Client: The target is an HTH MarR-type domain-containing protein from Burkholderiaceae: MHISPPRHDDCFAVRQAARHISQLYERHLSAVQITPTQFSIVSALERMPDMTMAELAQAMVMERTTLVRVLQPLVRSGLVMTKLGGPCQRRLQLTLTEGGRTRLADALRHWQAAQEEFEAKFGRQQAARLRRELFRLTSE

My starting design is a 79-residue minibinder: PRHAIARAARRAARLIRQGDAEGAQTVINRVLAEYGDILTPAERRRYLRLAERIHAGLPDDADPDLRDDALFAIVMLRM

Structure prediction before any mutation:
């Protein structure tokens, strides 16, 4: 017997929705061996290359310790690399490798298929409204 | 590159003993950026111990950027 979730618990509702949609995206992205979180990181680095760890953690809405652990397999597999940057060339910055750019390019059609499946089931307008509200929620 | 990697480790160790955590971490950052993909397991262990000494010695109010770089070095070198 499945226990019904609390209707008034906003945290539970968001966490339940995140788990549900993540499973959908995982099915599509597994074909190119990238998780949804890894896809988001790689996409962020493609848009804004040469981020510090603090900048990427902020962009991902992620604790620094969590980000470093998620980055570990990306660096080990050669999709992300470090370089020196910033004023005085003293800070580690994260950047996408050529392999990372190739993996992102391969993943985009799978990601788009996930987007299309979600929007077909939930509704295109409804998905756009949900996205706007969620980005409002996570913005400063 | 073996000689440069070993020299950098000795320099980082000296800077740690002198209380210059920022200088020591800068040396480690450079090694990771230039030689990270070719470090031997022994070199990785040596740099891991250095990064751990830096991180453990940082006060609670240390520069967050310095703390972040030390944490990153530890996680990457444990691979």
């Amino acid at each position: 017997m499945h226990i019904s979730p609390p209707r008034h618990d906003d945290c539970f509702a968001v966490r339940q929705a995140a788990r549900h949609i993540s499973q959908l995206y995982e099915r599509h992205l597994s074909a190119v061996q990238i998780t949804p979180t890894q896809f988001s990181i790689v996409s962020a680095l493609e848009r804004m290359p040469d981020m510090t760890m603090a900048e990427l953690a902020q962009a991902m809405v992620m604790e620094r310790t969590t980000l470093v652990r998620v980055l570990q397999p990306l660096v080990r597999s050669g999709l992300v690399m470090t370089k020196l940057g910033g004023p005085c060339q003293r800070r580690l910055q994260l950047t996408l490798t050529e392999g990372g750019r190739t993996r992102l390019a391969d993943a985009l059609r799978h990601w788009q298929a996930a987007q299309e499946e979600f929007e077909a089931k939930f509704g295109r307008q409804q998905a756009a409204r949900l996205r706007r509200e969620l980005f409002r929620l996570t913005s400063e | 590159p073996r000689h440069a990697i070993a020299r950098a480790a000795r320099r980082a160790a000296r800077l740690i003993r002198q209380g210059d955590a920022e200088g020591a971490q800068t040396v480690i950052n450079r090694v990771l950026a230039e030689y990270g993909d070719i470090l031997t397991p022994a070199e990785r262990r040596r740099y891991l111990r250095l990064a751990e000494r830096i991180h453990a010695g940082l006060p609670d109010d240390a520069d967050p950027d310095l703390r972040d770089d030390a944490l990153f070095a530890i996680v990457m070198l444990r691979m």

Where does it sit?

Consultant: Binder helix 2 lies along the target's strands, at Lys83, Leu84, Arg90 and Leu92. Helix 4 meets target Arg64 and Arg91 with aspartates, then a largely hydrophobic surface including Met53, Val68 and Val75. All structures and binding changes here come from a computational model, not from measurement.

Client: What does M76K do?

Consultant: Predicted affinity falls. Binder Met76 rests against target Gln72 and Val75, and with lysine the model finds no convincing complex. A charge probably suits that partly greasy spot poorly.

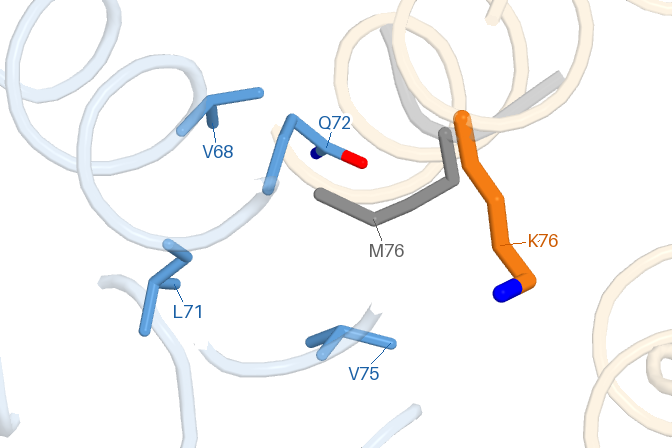
M76K beside target Val68, Leu71, Gln72 and Val75, with the old side chain gray, the new one orange and the target's residues blue. The close-ups each come from a single predicted structure, whose polar contacts are dashed; a bond that most other predictions lack is treated as absent in the text.

Client: And H55Q?

Consultant: It comes out ahead in the prediction and becomes the running best. Neither side chain at this helix 3 position keeps in touch with the target, so contacts don't explain the gain.

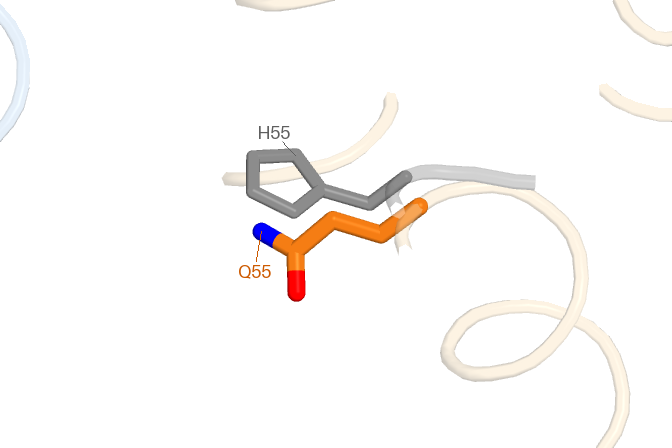
H55Q, with no target residue near enough to draw.

Client: What about R2H+E22D?

Consultant: The pair is computed to be favorable, and both carry forward. Binder position 2 stays off the interface. In helix 2, Glu22 only grazes target Arg90, whereas the shorter Asp22 forms salt bridges with Arg90 and Arg91. Binder Thr26 and Asp69 also gain hydrogen bonds, to target Arg91 and the Leu92 backbone respectively. A better-placed carboxylate is a plausible cause, but neither mutation is tested alone.

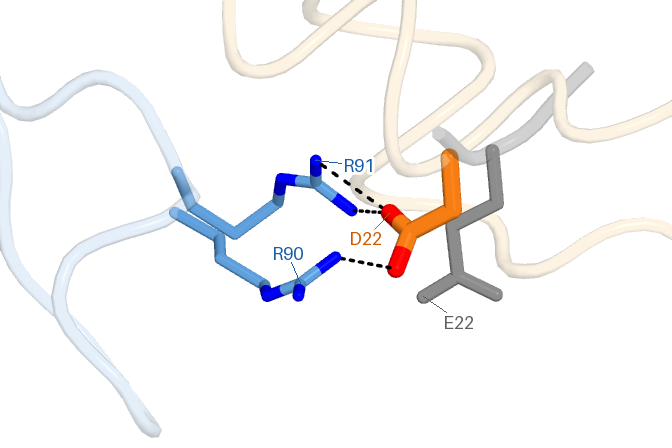
E22D with target Arg90 and Arg91.

Client: How does L66Y fare?

Consultant: Predicted affinity falls sharply. In helix 4, tyrosine leans on target Arg91, which leucine hardly reaches, but binder Asp22 loses its salt bridges and Thr26 its hydrogen bond to Arg91. The ring may disturb that network, even though binder Asp65 gains a salt bridge there.

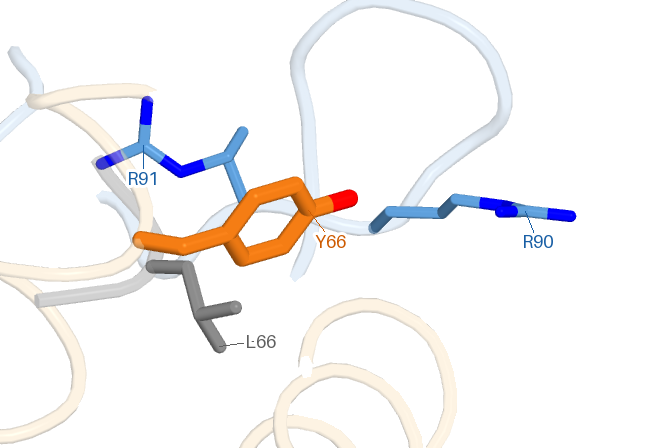
L66Y with target Arg90 and Arg91.

Client: What happens with D68E?

Consultant: The calculation strongly disfavors it. Binder Asp68 sits against target Met53 and pairs with Arg64, while the glutamate variant has no reliable placement. The charge is unchanged, so the extra length is the likely problem.

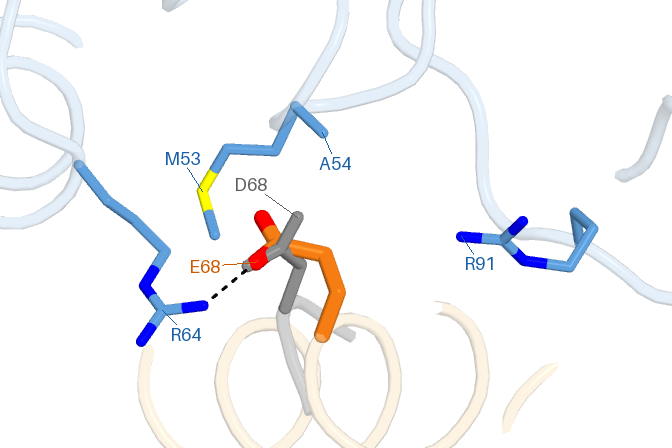
D68E with target Met53, Ala54, Arg64 and Arg91.

Client: And R30L+F72I?

Consultant: Predicted affinity is about unchanged, so the running best stays. Binder Leu30 only brushes target Leu84, where arginine lay against it. Ile72 keeps the phenylalanine's contacts with target Met53 and Leu92 but loses Thr82 and Leu94. New packing by binder Ala33 and Val75 may compensate.

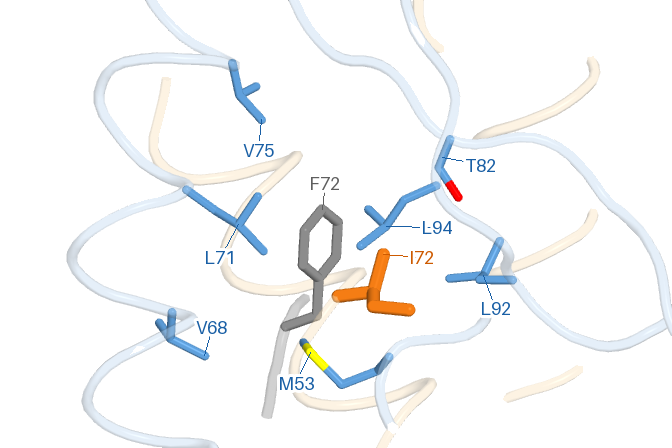
F72I among target Met53, Thr82, Leu92 and Leu94.

Client: What does M79P do?

Consultant: This variant is more likely to bind, by the model, and becomes the running best. Proline gives up most of the terminal methionine's contact with target Gln72 and Arg76, but the backbones of binder Met76 and Arg78 now hydrogen-bond to Arg76. A stiffer tail may position them better, although binder Arg44 also ends up near that positive charge.

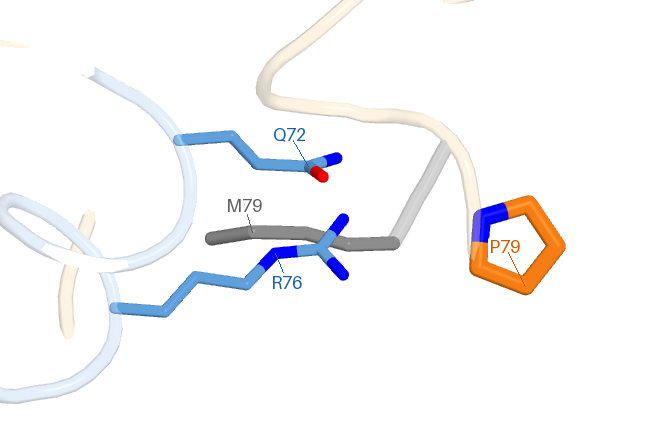
M79P with target Gln72 and Arg76.

Client: How about R30E+R44F?

Consultant: It comes out behind in the prediction. Binder Glu30 still touches target Leu84, and Phe44 removes the like-charge encounter with target Arg76 without making a lasting contact. The contacts don't explain the loss, and either mutation could be responsible.

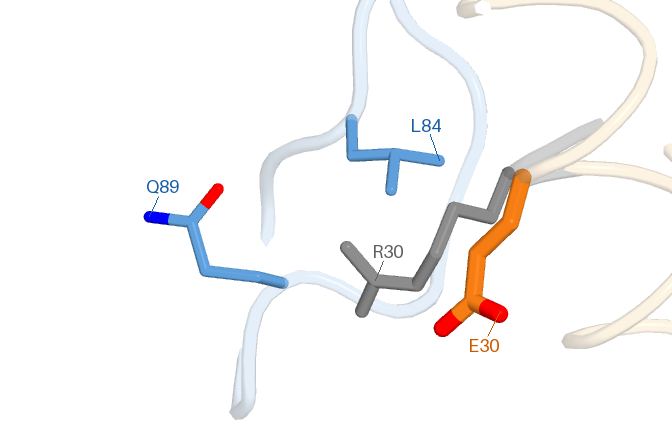
R30E with target Leu84 and Gln89.

Client: And L71E?

Consultant: It is computed to be unfavorable. Binder Leu71 covers target Arg64, Thr65 and Val68, while glutamate merely skims Val68 and forms no salt bridge with Arg64. Lost hydrophobic packing is the likely cost.

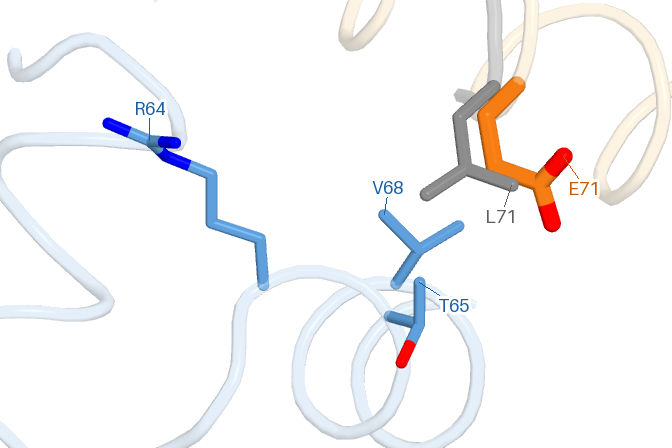
L71E with target Arg64, Thr65 and Val68.

Client: What about D69V?

Consultant: Predicted affinity drops steeply. Binder Asp69 makes a salt bridge to target Arg91 and a hydrogen bond to the Leu92 backbone. Valine can make neither and only rests on Leu92. Binder Asp22 loses its bridge to Arg91 too, suggesting these polar contacts support one another.

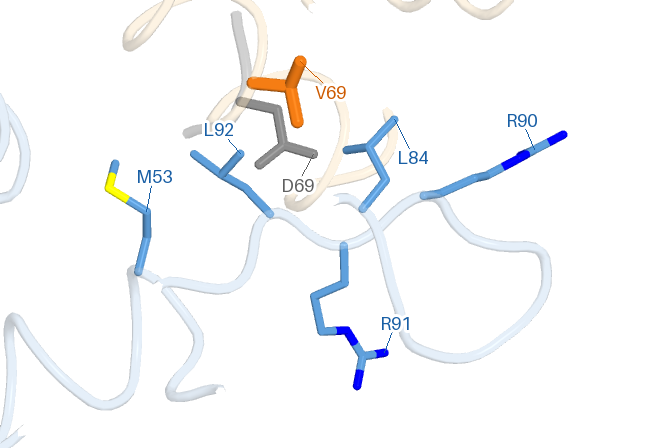
D69V with target Met53, Arg90, Arg91 and Leu92.

Client: How does G23W do?

Consultant: It is far less likely to bind, by the model. Binder Gly23, in helix 2, lies just within reach of target Arg90, and tryptophan leaves no trustworthy docking. There may be no room for so large a ring.

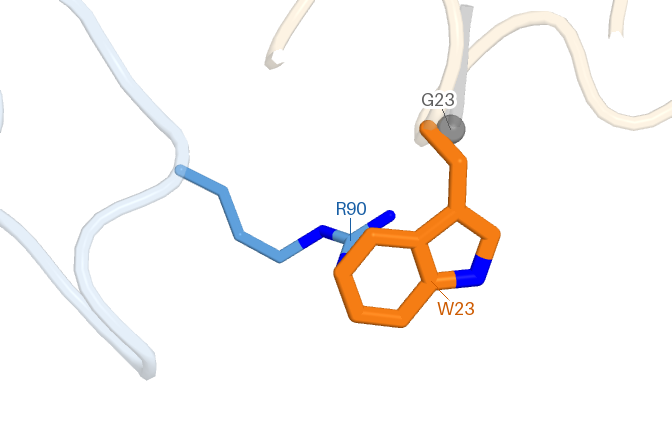
G23W overlaid on the earlier design's pose, with target Arg90.

Client: And L71E+L77F?

Consultant: The prediction is roughly level, so neither is kept. Binder Glu71 retains only target Val68, and Phe77, like leucine, scarcely meets target Arg76. Since L71E alone is disfavored, L77F seems to offset it, perhaps indirectly, as binder Phe72 gains contact with target Val68 and Leu71.

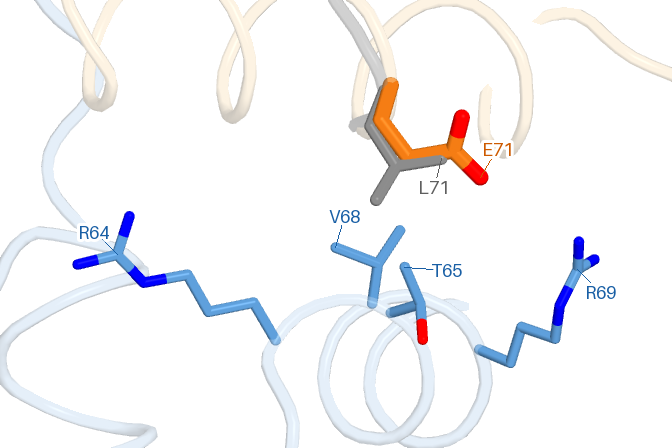
L71E with target Arg64, Thr65, Val68 and Arg69.

Client: What does A33V do?

Consultant: Predicted affinity rises, making this the running best. In helix 2, alanine hardly reaches target Thr82 and Lys83, while valine settles against both and Leu84. The extra bulk probably fills a gap over the strand, outweighing the loss of binder Thr26's hydrogen bond to target Arg90 and Phe72's contact with target Leu94.

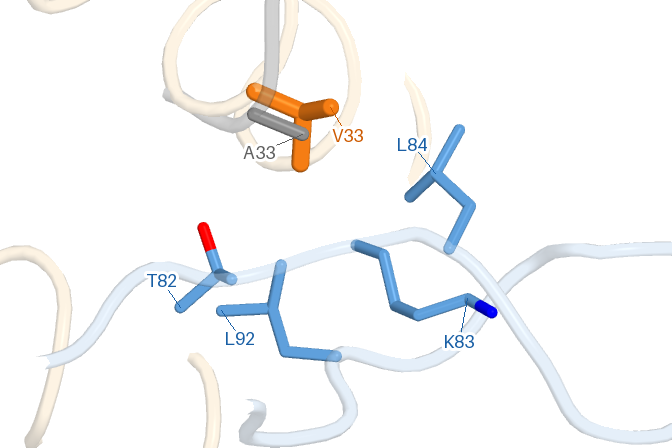
A33V with target Thr82, Lys83, Leu84 and Leu92.

Client: How about D69S?

Consultant: The calculation disfavors it. Serine only brushes target Met53 and Leu92, losing the aspartate's salt bridge to Arg91 and its backbone hydrogen bond. Binder Asp65 pairs with Arg91 instead, apparently an incomplete replacement.

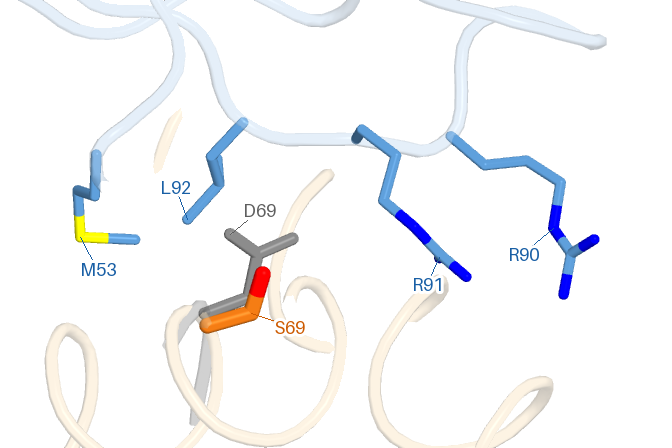
D69S with target Met53, Arg90, Arg91 and Leu92.

Client: And R30E+L77R?

Consultant: It comes out far behind in the prediction. Binder Arg30 lies on target Leu84 and Leu77 has no lasting contact, but with both changed the model cannot settle on a complex. Both variants containing R30E are disfavored, though neither isolates it.

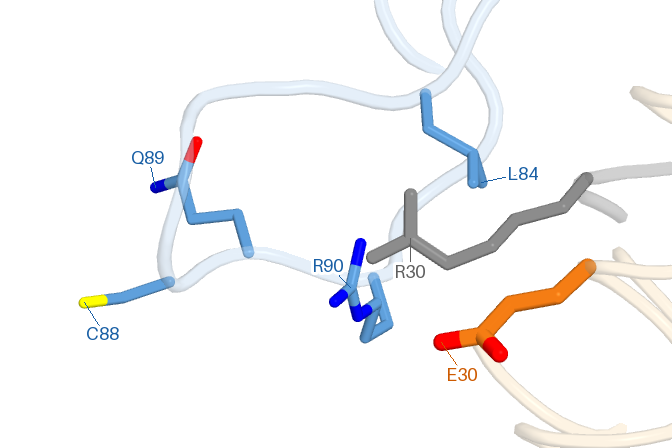
R30E with target Leu84, Cys88, Gln89 and Arg90.

Client: What happens with D69P?

Consultant: It is computed to be highly unfavorable. Proline touches target Met53 and Leu92 but loses the aspartate's polar bonds, and binder Asp22 and Thr26 lose theirs to target Arg91. Proline may also distort helix 4, but the missing carboxylate is what all the replacements here share.

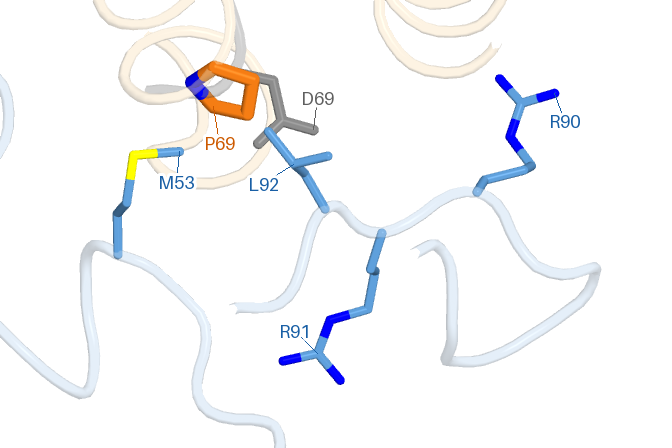
D69P with target Met53, Arg90, Arg91 and Leu92.

Client: And R30H?

Consultant: Predicted affinity falls a long way. Binder Arg30's packing on target Leu84 gives way to an uncertain complex. A rigid ring may fit badly here. Arginine's charge doesn't look essential, since leucine is tolerated alongside F72I.

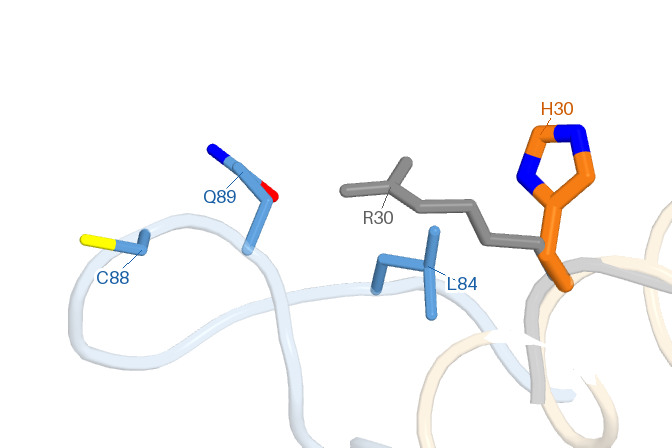
R30H overlaid on the earlier design's pose, with target Leu84, Cys88 and Gln89.

Client: What about F72S?

Consultant: The variant is much less likely to bind, by the model. Binder Phe72 spans target Met53, Val68, Val75, Thr82 and Leu92, and serine reaches only Leu92. Together with the isoleucine variant, this suggests the pocket needs hydrophobic bulk, though not necessarily a ring.

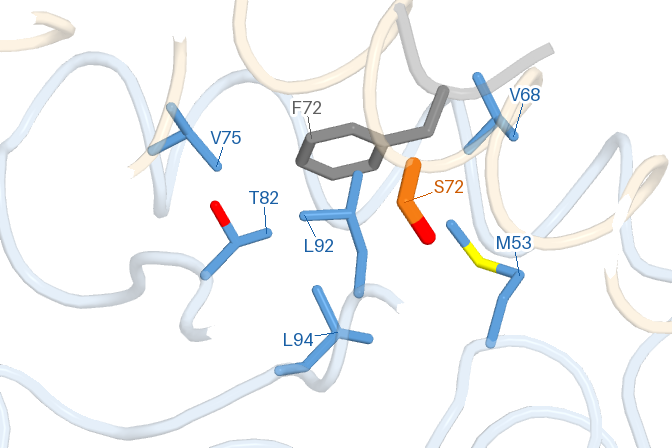
F72S among target Met53, Val68, Val75, Thr82 and Leu92.

Client: And V75H?

Consultant: The calculation weighs heavily against it. Binder Val75 nestles against target Val68 and Gln72, with a backbone hydrogen bond to Gln72. Histidine yields no dependable complex, perhaps being too large and polar for the space.

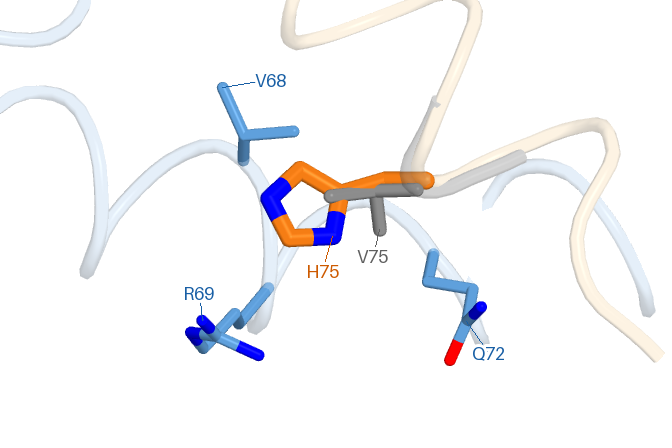
V75H overlaid on the earlier design's pose, with target Val68, Arg69 and Gln72.

Client: Which design is best overall?

Consultant: The one carrying R2H+E22D+A33V+H55Q+M79P. It comes out far ahead of the start in the prediction, with a confidently modelled interface: PHHAIARAARRAARLIRQGDADGAQTVINRVLVEYGDILTPAERRRYLRLAERIQAGLPDDADPDLRDDALFAIVMLRP

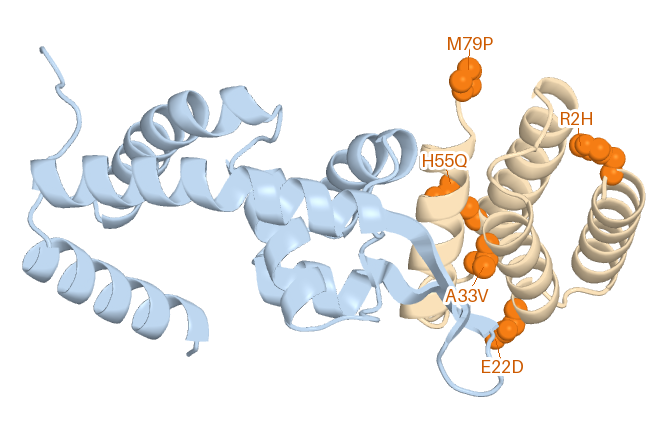
The final complex, with the target pale blue, the binder pale orange and side chains that differ from the start as orange spheres.

Client: So what does this target want from a binder?

Consultant: The predictions favor short acidic side chains facing its arginines: binder Asp69 at Arg91, Asp68 at Arg64, and probably Asp22 at Arg90 and Arg91. Binder Thr26 and Asn29 add hydrogen bonds to that strand.

They also favor hydrophobic packing from binder Val33 over the target's strand, a bulky residue such as Phe72 in the pocket, and Leu71, Val75 and Met76 along the target's helix. Arginine remains the safest choice at binder position 30, and a terminal proline is favored, with the nearby backbone meeting target Arg76.

On the binder, they argue against large rings at 23 and 66, histidine at 30 or 75, lengthening Asp68, replacing Asp69, shrinking Phe72 to serine, and putting lysine at 76 or glutamate alone at 71.